Client: How does a nanobody grip a surface that mixes acids, lysines and greasy patches along a strand and a helix? The target is an HPr family phosphocarrier protein from Oscillospiraceae: MFFAEQEITLGIVPNARNIHRFVYFAQVRPSVINLTTDRTVNGKSIIGLCSLGLKNGDKVTIETHSKVSQEQADEDLKLVVKWLCGEE

The starting nanobody is: QVQLQESGGGLVQAGGSLRLSCAASGSVISISMTTWYRQAPGKQREWVATMYSDGDMAFASSVEGRFTLSRDNAKNTVYLQMNSLKPEDTAVYYCNLLRRRGRYWGQGTQVTVSS

This is the structural model for those sequences.
Amino acid sequence: MFFAEQEITLGIVPNARNIHRFVYFAQVRPSVINLTTDRTVNGKSIIGLCSLGLKNGDKVTIETHSKVSQEQADEDLKLVVKWLCGEE
Amino acid sequence: QVQLQESGGGLVQAGGSLRLSCAASGSVISISMTTWYRQAPGKQREWVATMYSDGDMAFASSVEGRFTLSRDNAKNTVYLQMNSLKPEDTAVYYCNLLRRRGRYWGQGTQVTVSS
């Protein structure tokens, strides 16, 4: 399985609306997306994201895993990073 | 084992500029996907900037508009151009690869911005 990861500083306000919007965006990505703070959750799970208790400025590690290609994992990582750092 | 070497740090007055280098050596994986972190004394390590394989970039809000990235594929090197430096940018700067599991911290390169 192909893999990429990076840590970012969260650049969005992680309210319920933004979490739902992020999760809908993430769900259309072909890669598996994991978000980690003190624990790891599925980035495509609203319940998972809400359980993290995210605050603006938190450090978040994003991992992408693809069964298809390194390019798919790389692209999904970039798109998730840009979304979460406020560049969507 | 991929070896990355940070260089280009130094002492600079506020408002000045520096260019940092991240060079890969050894059995070379392409340095096309590289991220920069920094750590100031007494603070947690923080993300600074990322270069993606397609040449796109992402920046932390604290440096956006002041820092940029470039790549020299022939030298297998990514550059972090830091402009309009502030005392708050004082830190040791580290680079890492996105396709490698985990983050590996070498000595980094010290940047000191005097007021």
């Amino acid at each position: 399985m192909f893999f990429a990861e990076q840590e970012i500083t969260l650049g969005i306000v992680p309210n319920a609306r933004n979490i739902h919007r992020f999760v809908y965006f993430a769900q259309v990505r072909p890669s598996v997306i994991n978000l980690t703070t003190d624990r790891t959750v599925n980035g495509k799970s609203i319940i998972g994201l809400c359980s993290l208790g995210l605050k603006n400025g938190d450090k978040v590690t994003i991992e992408t895993h693809s069964k298809v290609s390194q390019e798919q994992a790389d692209e999904d990582l970039k798109l998730v990073v840009k979304w979460l750092c406020g560049e969507e | 084992q991929v070896q990355l070497q940070e260089s280009g740090g130094g002492l600079v007055q506020a408002g000045g500029s520096l260019r940092l280098s991240c060079a890969a050596s050894g059995s070379v994986i392409s340095i096309s996907m590289t991220t920069w972190y920094r750590q100031a004394p007494g603070k947690q390590r923080e993300w600074v900037a990322t270069m993606y394989s397609d040449g796109d970039m992402a920046f932390a809000s604290s440096v956006e508009g002041r820092f940029t990235l470039s790549r020299d594929n022939a030298k297998n090197t990514v550059y972090l151009q830091m402009n309009s430096l502030k005392p708050e940018d004082t830190a040791v700067y580290y680079c890492n690869l996105l396709r490698r599991r985990g983050r590996y911290w070498g000595q980094g390169t010290q940047v000191t911005v005097s007021s």

Consultant: It has to match charges while covering the nonpolar parts. All structures here are computed, and each binding change is a model's estimate, not a measurement. Numbering runs sequentially along each chain, without an antibody scheme.

Client: The first step is A58V in CDR2, where alanine grazes the target's V81 and E87. Where does it stand against the start?

Consultant: Ahead, by prediction, so it becomes the current lead. Valine rests against the target's K82, although binder M57 loses its backbone hydrogen bond there. The extra nonpolar bulk probably fits the helix better.

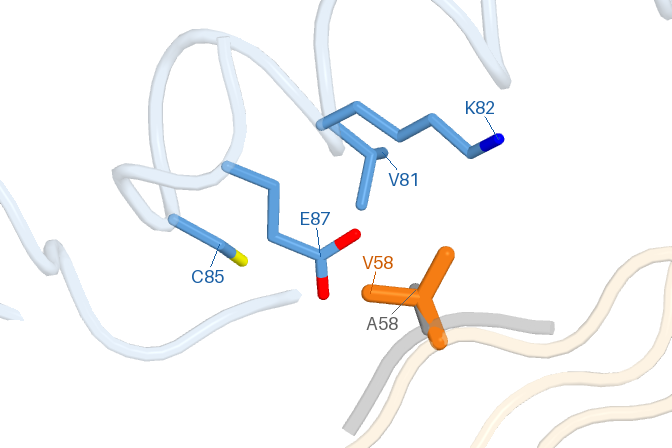
A58V near target V81, K82, C85 and E87, with the old side chain gray, the new orange and the target blue. Here and below, any dashes link polar atoms that lie close in one sampled model; the text follows the consensus of the predictions, so the two can differ.

Client: V58S/R101P changes that valine and a CDR3 arginine that lies against target F3 and pairs with E63. Does it bind more tightly?

Consultant: No, predicted binding is far weaker, with no reliable placement on the target. Serine gives up nonpolar surface and proline constrains the loop; either could be responsible.

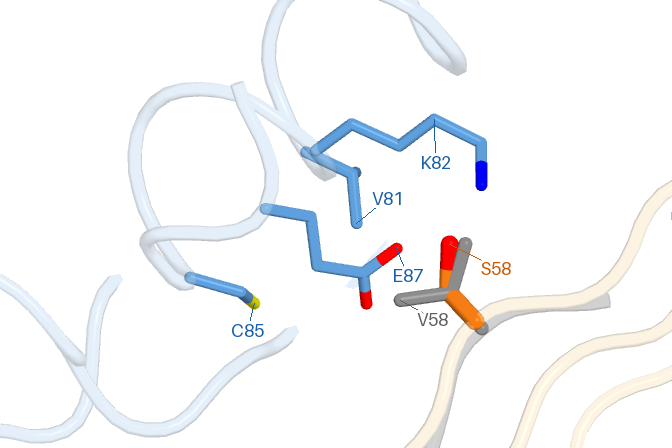
V58S near target V81, K82, C85 and E87.

Client: L98 in CDR3 hydrogen-bonds backbone to backbone with target E5 and nestles against Q6 and L77. Does L98D make a weaker binder?

Consultant: Yes, far weaker in the prediction, which finds no convincing complex. A charge is probably costly in a spot suited to a greasy side chain.

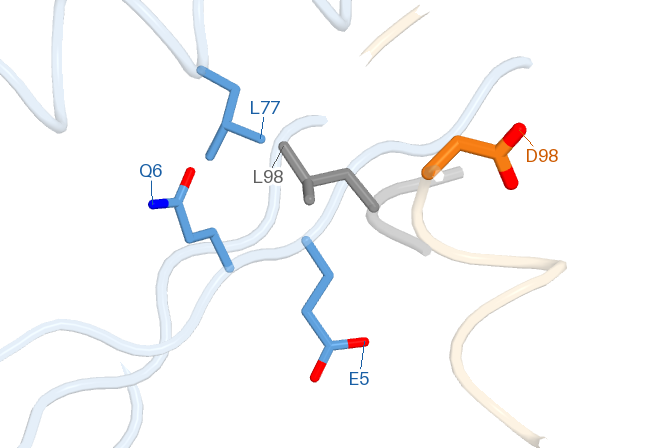
L98D near target E5, Q6 and L77.

Client: What is L98N likely to do to those same contacts and to binding?

Consultant: Likely diminish binding greatly, again leaving the arrangement uncertain. Asparagine is neutral, so charge alone cannot explain both results. Losing leucine's nonpolar fit could.

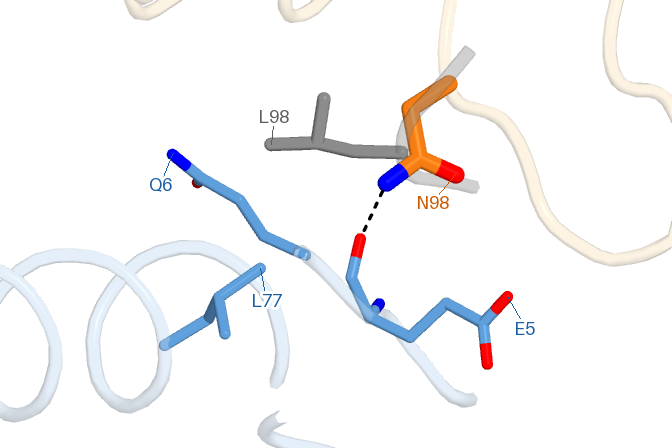
L98N near target E5, Q6 and L77.

Client: In T35A/R100L, the CDR1 threonine brushes target Q6, and the CDR3 arginine brushes F3 and E5. The consequence?

Consultant: Improvement, as modelled, and both swaps join the current lead. A35 makes no consistent target contact, L100 still only brushes F3 and E5, and binder R101 loses its salt bridge to E63. The contacts don't explain the gain, and neither swap can be credited alone.

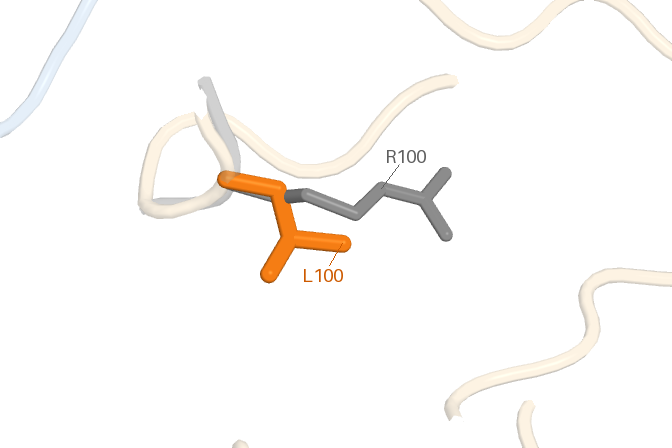
R100L, with no target residue close enough to draw.

Client: Would you expect L100I, at that lightly touching position, to loosen the hold?

Consultant: No, the predicted hold is about the same, so leucine stays. Isoleucine skims the same two residues, suggesting that branching matters little here.

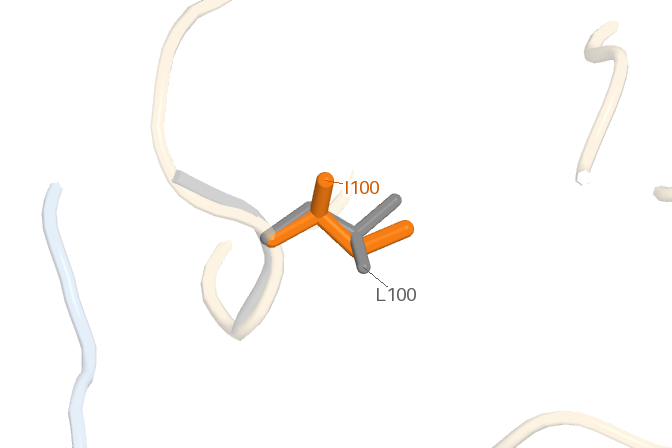
L100I, with no target residue close enough to draw.

Client: Y52D/L98Y changes the leucine by target Q6 and L77, plus a CDR2 tyrosine that hydrogen-bonds to Q6 and leans on K78. Where does it stand?

Consultant: Far behind the current lead in the prediction, with no dependable binding position. Aspartate lacks the ring's reach, and tyrosine may crowd position 98, but their effects can't be separated.

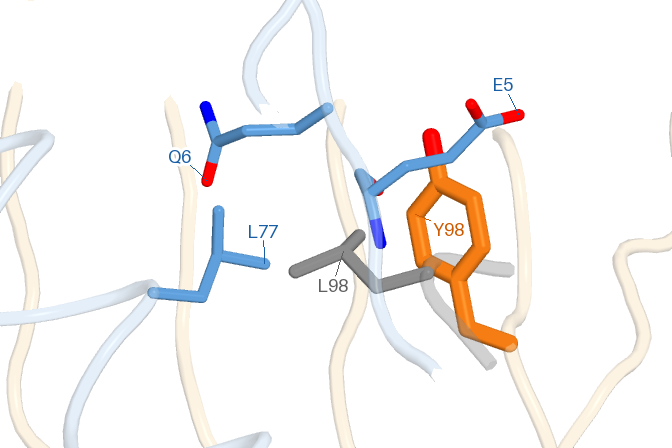
L98Y overlaid on the earlier design's pose, near target E5, Q6 and L77.

Client: D54 in CDR2 forms a salt bridge with target K78 but sits near the like-charged E75. Does D54Y bind more tightly?

Consultant: No, it is predicted to bind more weakly. The nanobody docks differently, with Y54 hydrogen-bonding to target N34 and lying against N34, V41 and N42. The salt bridge may help fix the original orientation, outweighing the nearby repulsion.

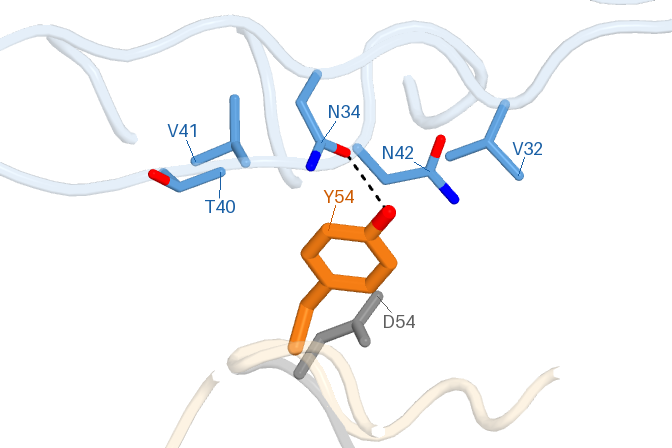
D54Y, with the two binders superposed, near target V32, N34, T40, V41 and N42.

Client: R101 now just rests on target F3. Does R101M weaken binding?

Consultant: Yes, according to the model, even though methionine contacts both F3 and E5, and binder E64 no longer sits near the target's like-charged E87. Arginine's positive charge may suit this acidic strand even without a steady salt bridge.

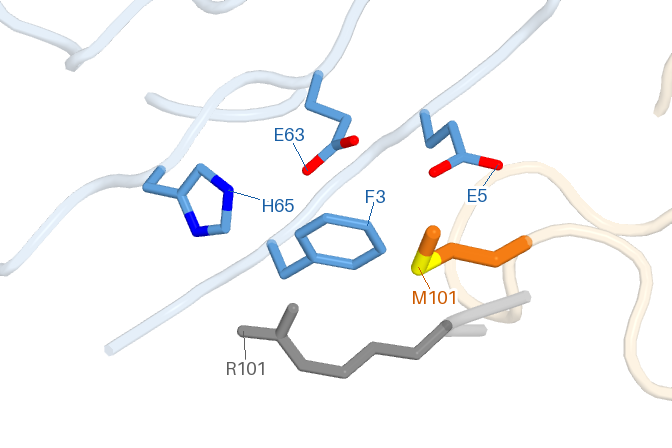
R101M near target F3, E5, E63 and H65.

Client: D54S/R103A removes the partner of target K78 and a CDR3 arginine that, in the current lead, only skims E5, Q6 and E7. What is that likely to do?

Consultant: Likely reduce binding sharply, and no trustworthy complex emerges. Two charges that complement the target go at once, so either loss may matter.

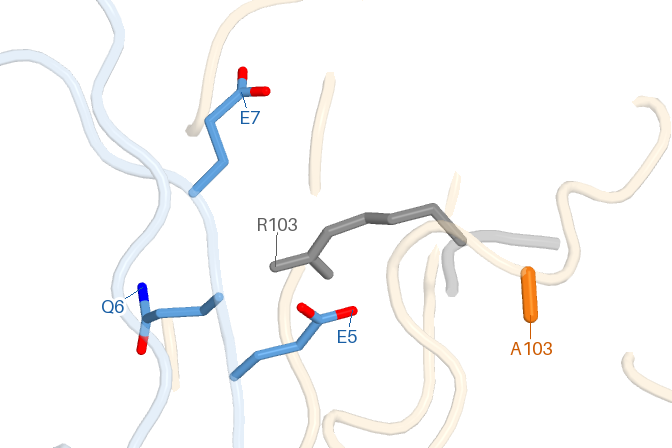
R103A overlaid on the earlier design's pose, near target E5, Q6 and E7.

Client: The binder's F59, in CDR2, has no lasting target contact. What is the consequence of F59Q?

Consultant: None to speak of, as computed, so phenylalanine stays. Glutamine grazes target E87, binder R45 gains a salt bridge to E7, and the E64 repulsion with E87 disappears. Position 59 seems peripheral, and the shifts bring no clear benefit.

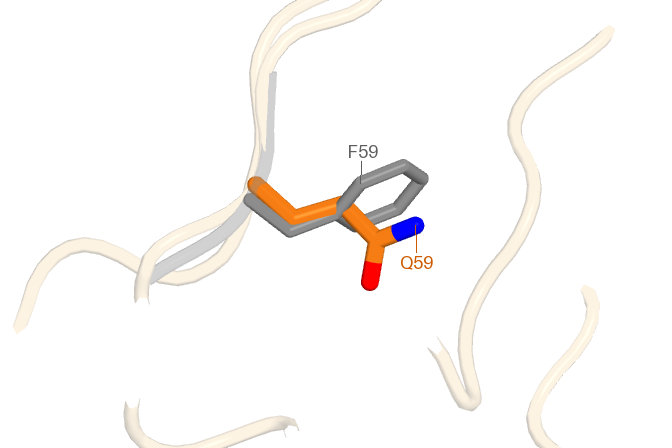
F59Q, with no target residue close enough to draw.

Client: D56S/R103Y changes the arginine skimming target E5 to E7, and a CDR2 aspartate that lies against K78 and bridges to both K78 and K82. Would you expect a looser hold?

Consultant: Yes, much looser by prediction. S56 hardly reaches the lysines and Y103 only grazes target T61, although binder R101 regains its bridge to E63. Losing the double salt bridge is a plausible cause, but the swap at 103 may contribute.

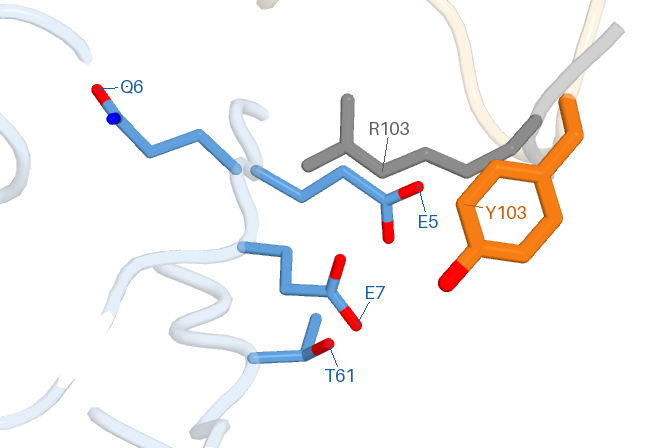
R103Y near target E5, Q6, E7 and T61.

Client: R99 in CDR3 sits against target Q70 and forms a salt bridge with D74. Where does R99Y stand?

Consultant: Far behind in predicted binding, with no clear docking arrangement. Tyrosine offers bulk but no positive charge, so the pairing with D74 is probably an anchor.

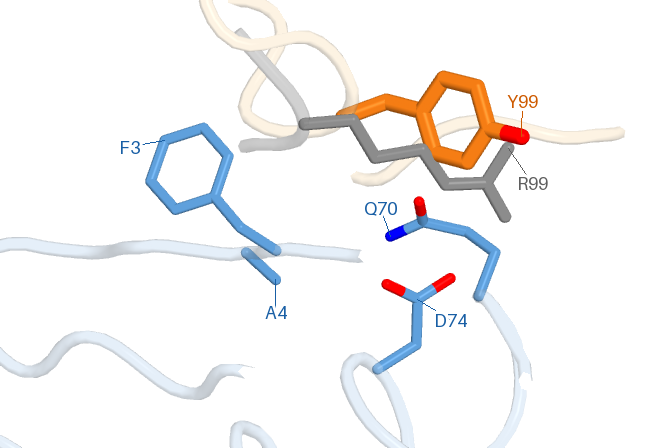
R99Y near target F3, A4, Q70 and D74.

Client: D54N/F59M swaps the aspartate between target E75 and K78, along with the phenylalanine that makes no steady contact. Is binding tighter?

Consultant: No, it is computed to be far weaker. N54 only brushes E75 and K78, and M59 brushes E87. Binder D56 loses its bridge to K82 and W47 its contact with E7. Meanwhile Y52 reaches L77, and R45 pairs with E7 but nears the target's like-charged K59. I suspect the missing charge at 54, since every variant lacking it falls behind, though the two swaps aren't separated.

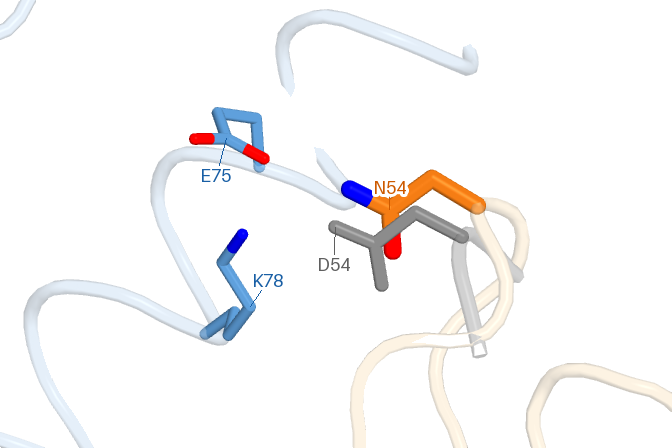
D54N near target E75 and K78.

Client: L98V/L100M changes the leucine against target Q6 and L77 and the one skimming F3 and E5. Is this a weaker binder?

Consultant: Yes, in the model. V98 keeps the backbone bond to E5 but loses the side-chain contacts, M100 grazes only F3, and binder R101 bridges to E63. Valine is probably too short, though methionine may share the blame.

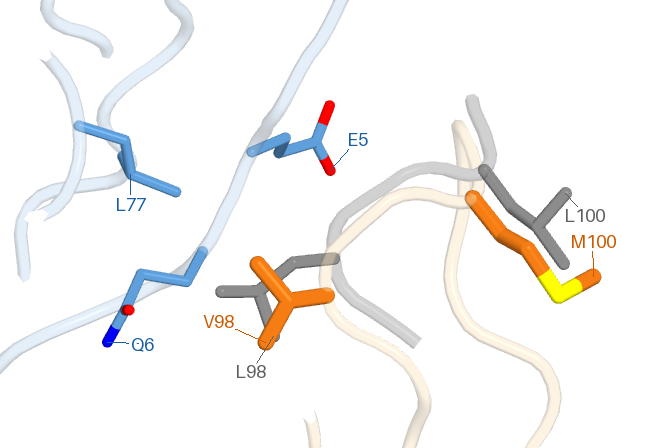
L98V/L100M near target E5, Q6 and L77.

Client: What is R101S likely to do, given that the arginine lies on target F3?

Consultant: Likely diminish binding. Serine makes only glancing contact with F3 and E5, and a new bridge from binder R45 to E7 doesn't compensate. As with methionine, the lost charge may be the cause.

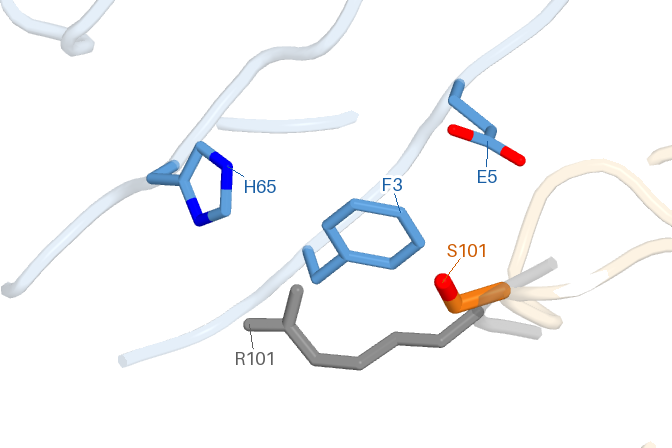
R101S near target F3, E5 and H65.

Client: Which design is best overall?

Consultant: The one carrying T35A/A58V/R100L, with a confidently modelled interface and far better predicted binding than the start: QVQLQESGGGLVQAGGSLRLSCAASGSVISISMTAWYRQAPGKQREWVATMYSDGDMVFASSVEGRFTLSRDNAKNTVYLQMNSLKPEDTAVYYCNLLRLRGRYWGQGTQVTVSS

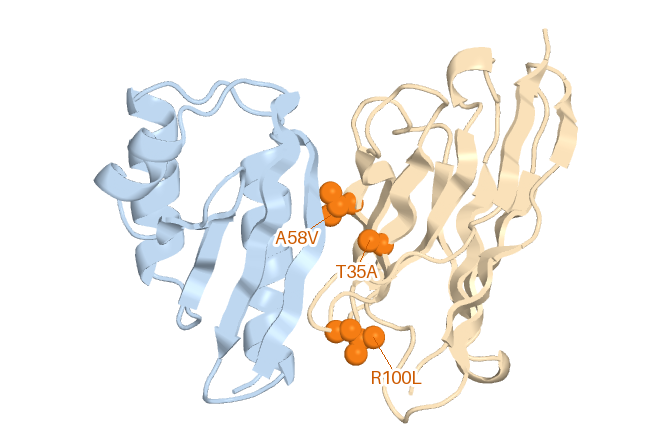
The final complex, with the target pale blue, the binder pale orange and the changed side chains as orange spheres.

Client: So what does this target want from a binder?

Consultant: Along its strand, the predictions favor backbone hydrogen bonds from binder positions 98 and 102 to E5, with leucine at 98 reaching Q6 and L77, and arginine at 101 over F3. Binder Y37 and W47 cover E7, and T50 and Y52 hydrogen-bond to Q6, though none of those four is varied alone.

Along its helix, they favor arginine at 99 for D74, aspartate at 54 for K78, and valine at 58 against V81 and K82. Aspartate at 56 and arginine at 103 look worth keeping, on evidence from paired swaps only. Position 59 tolerates glutamine, and 100 tolerates isoleucine.

The predictions disfavor polar side chains at 98, probably shorter or bulkier ones too, and the removal of charges that complement the target, even to relieve a nearby repulsion.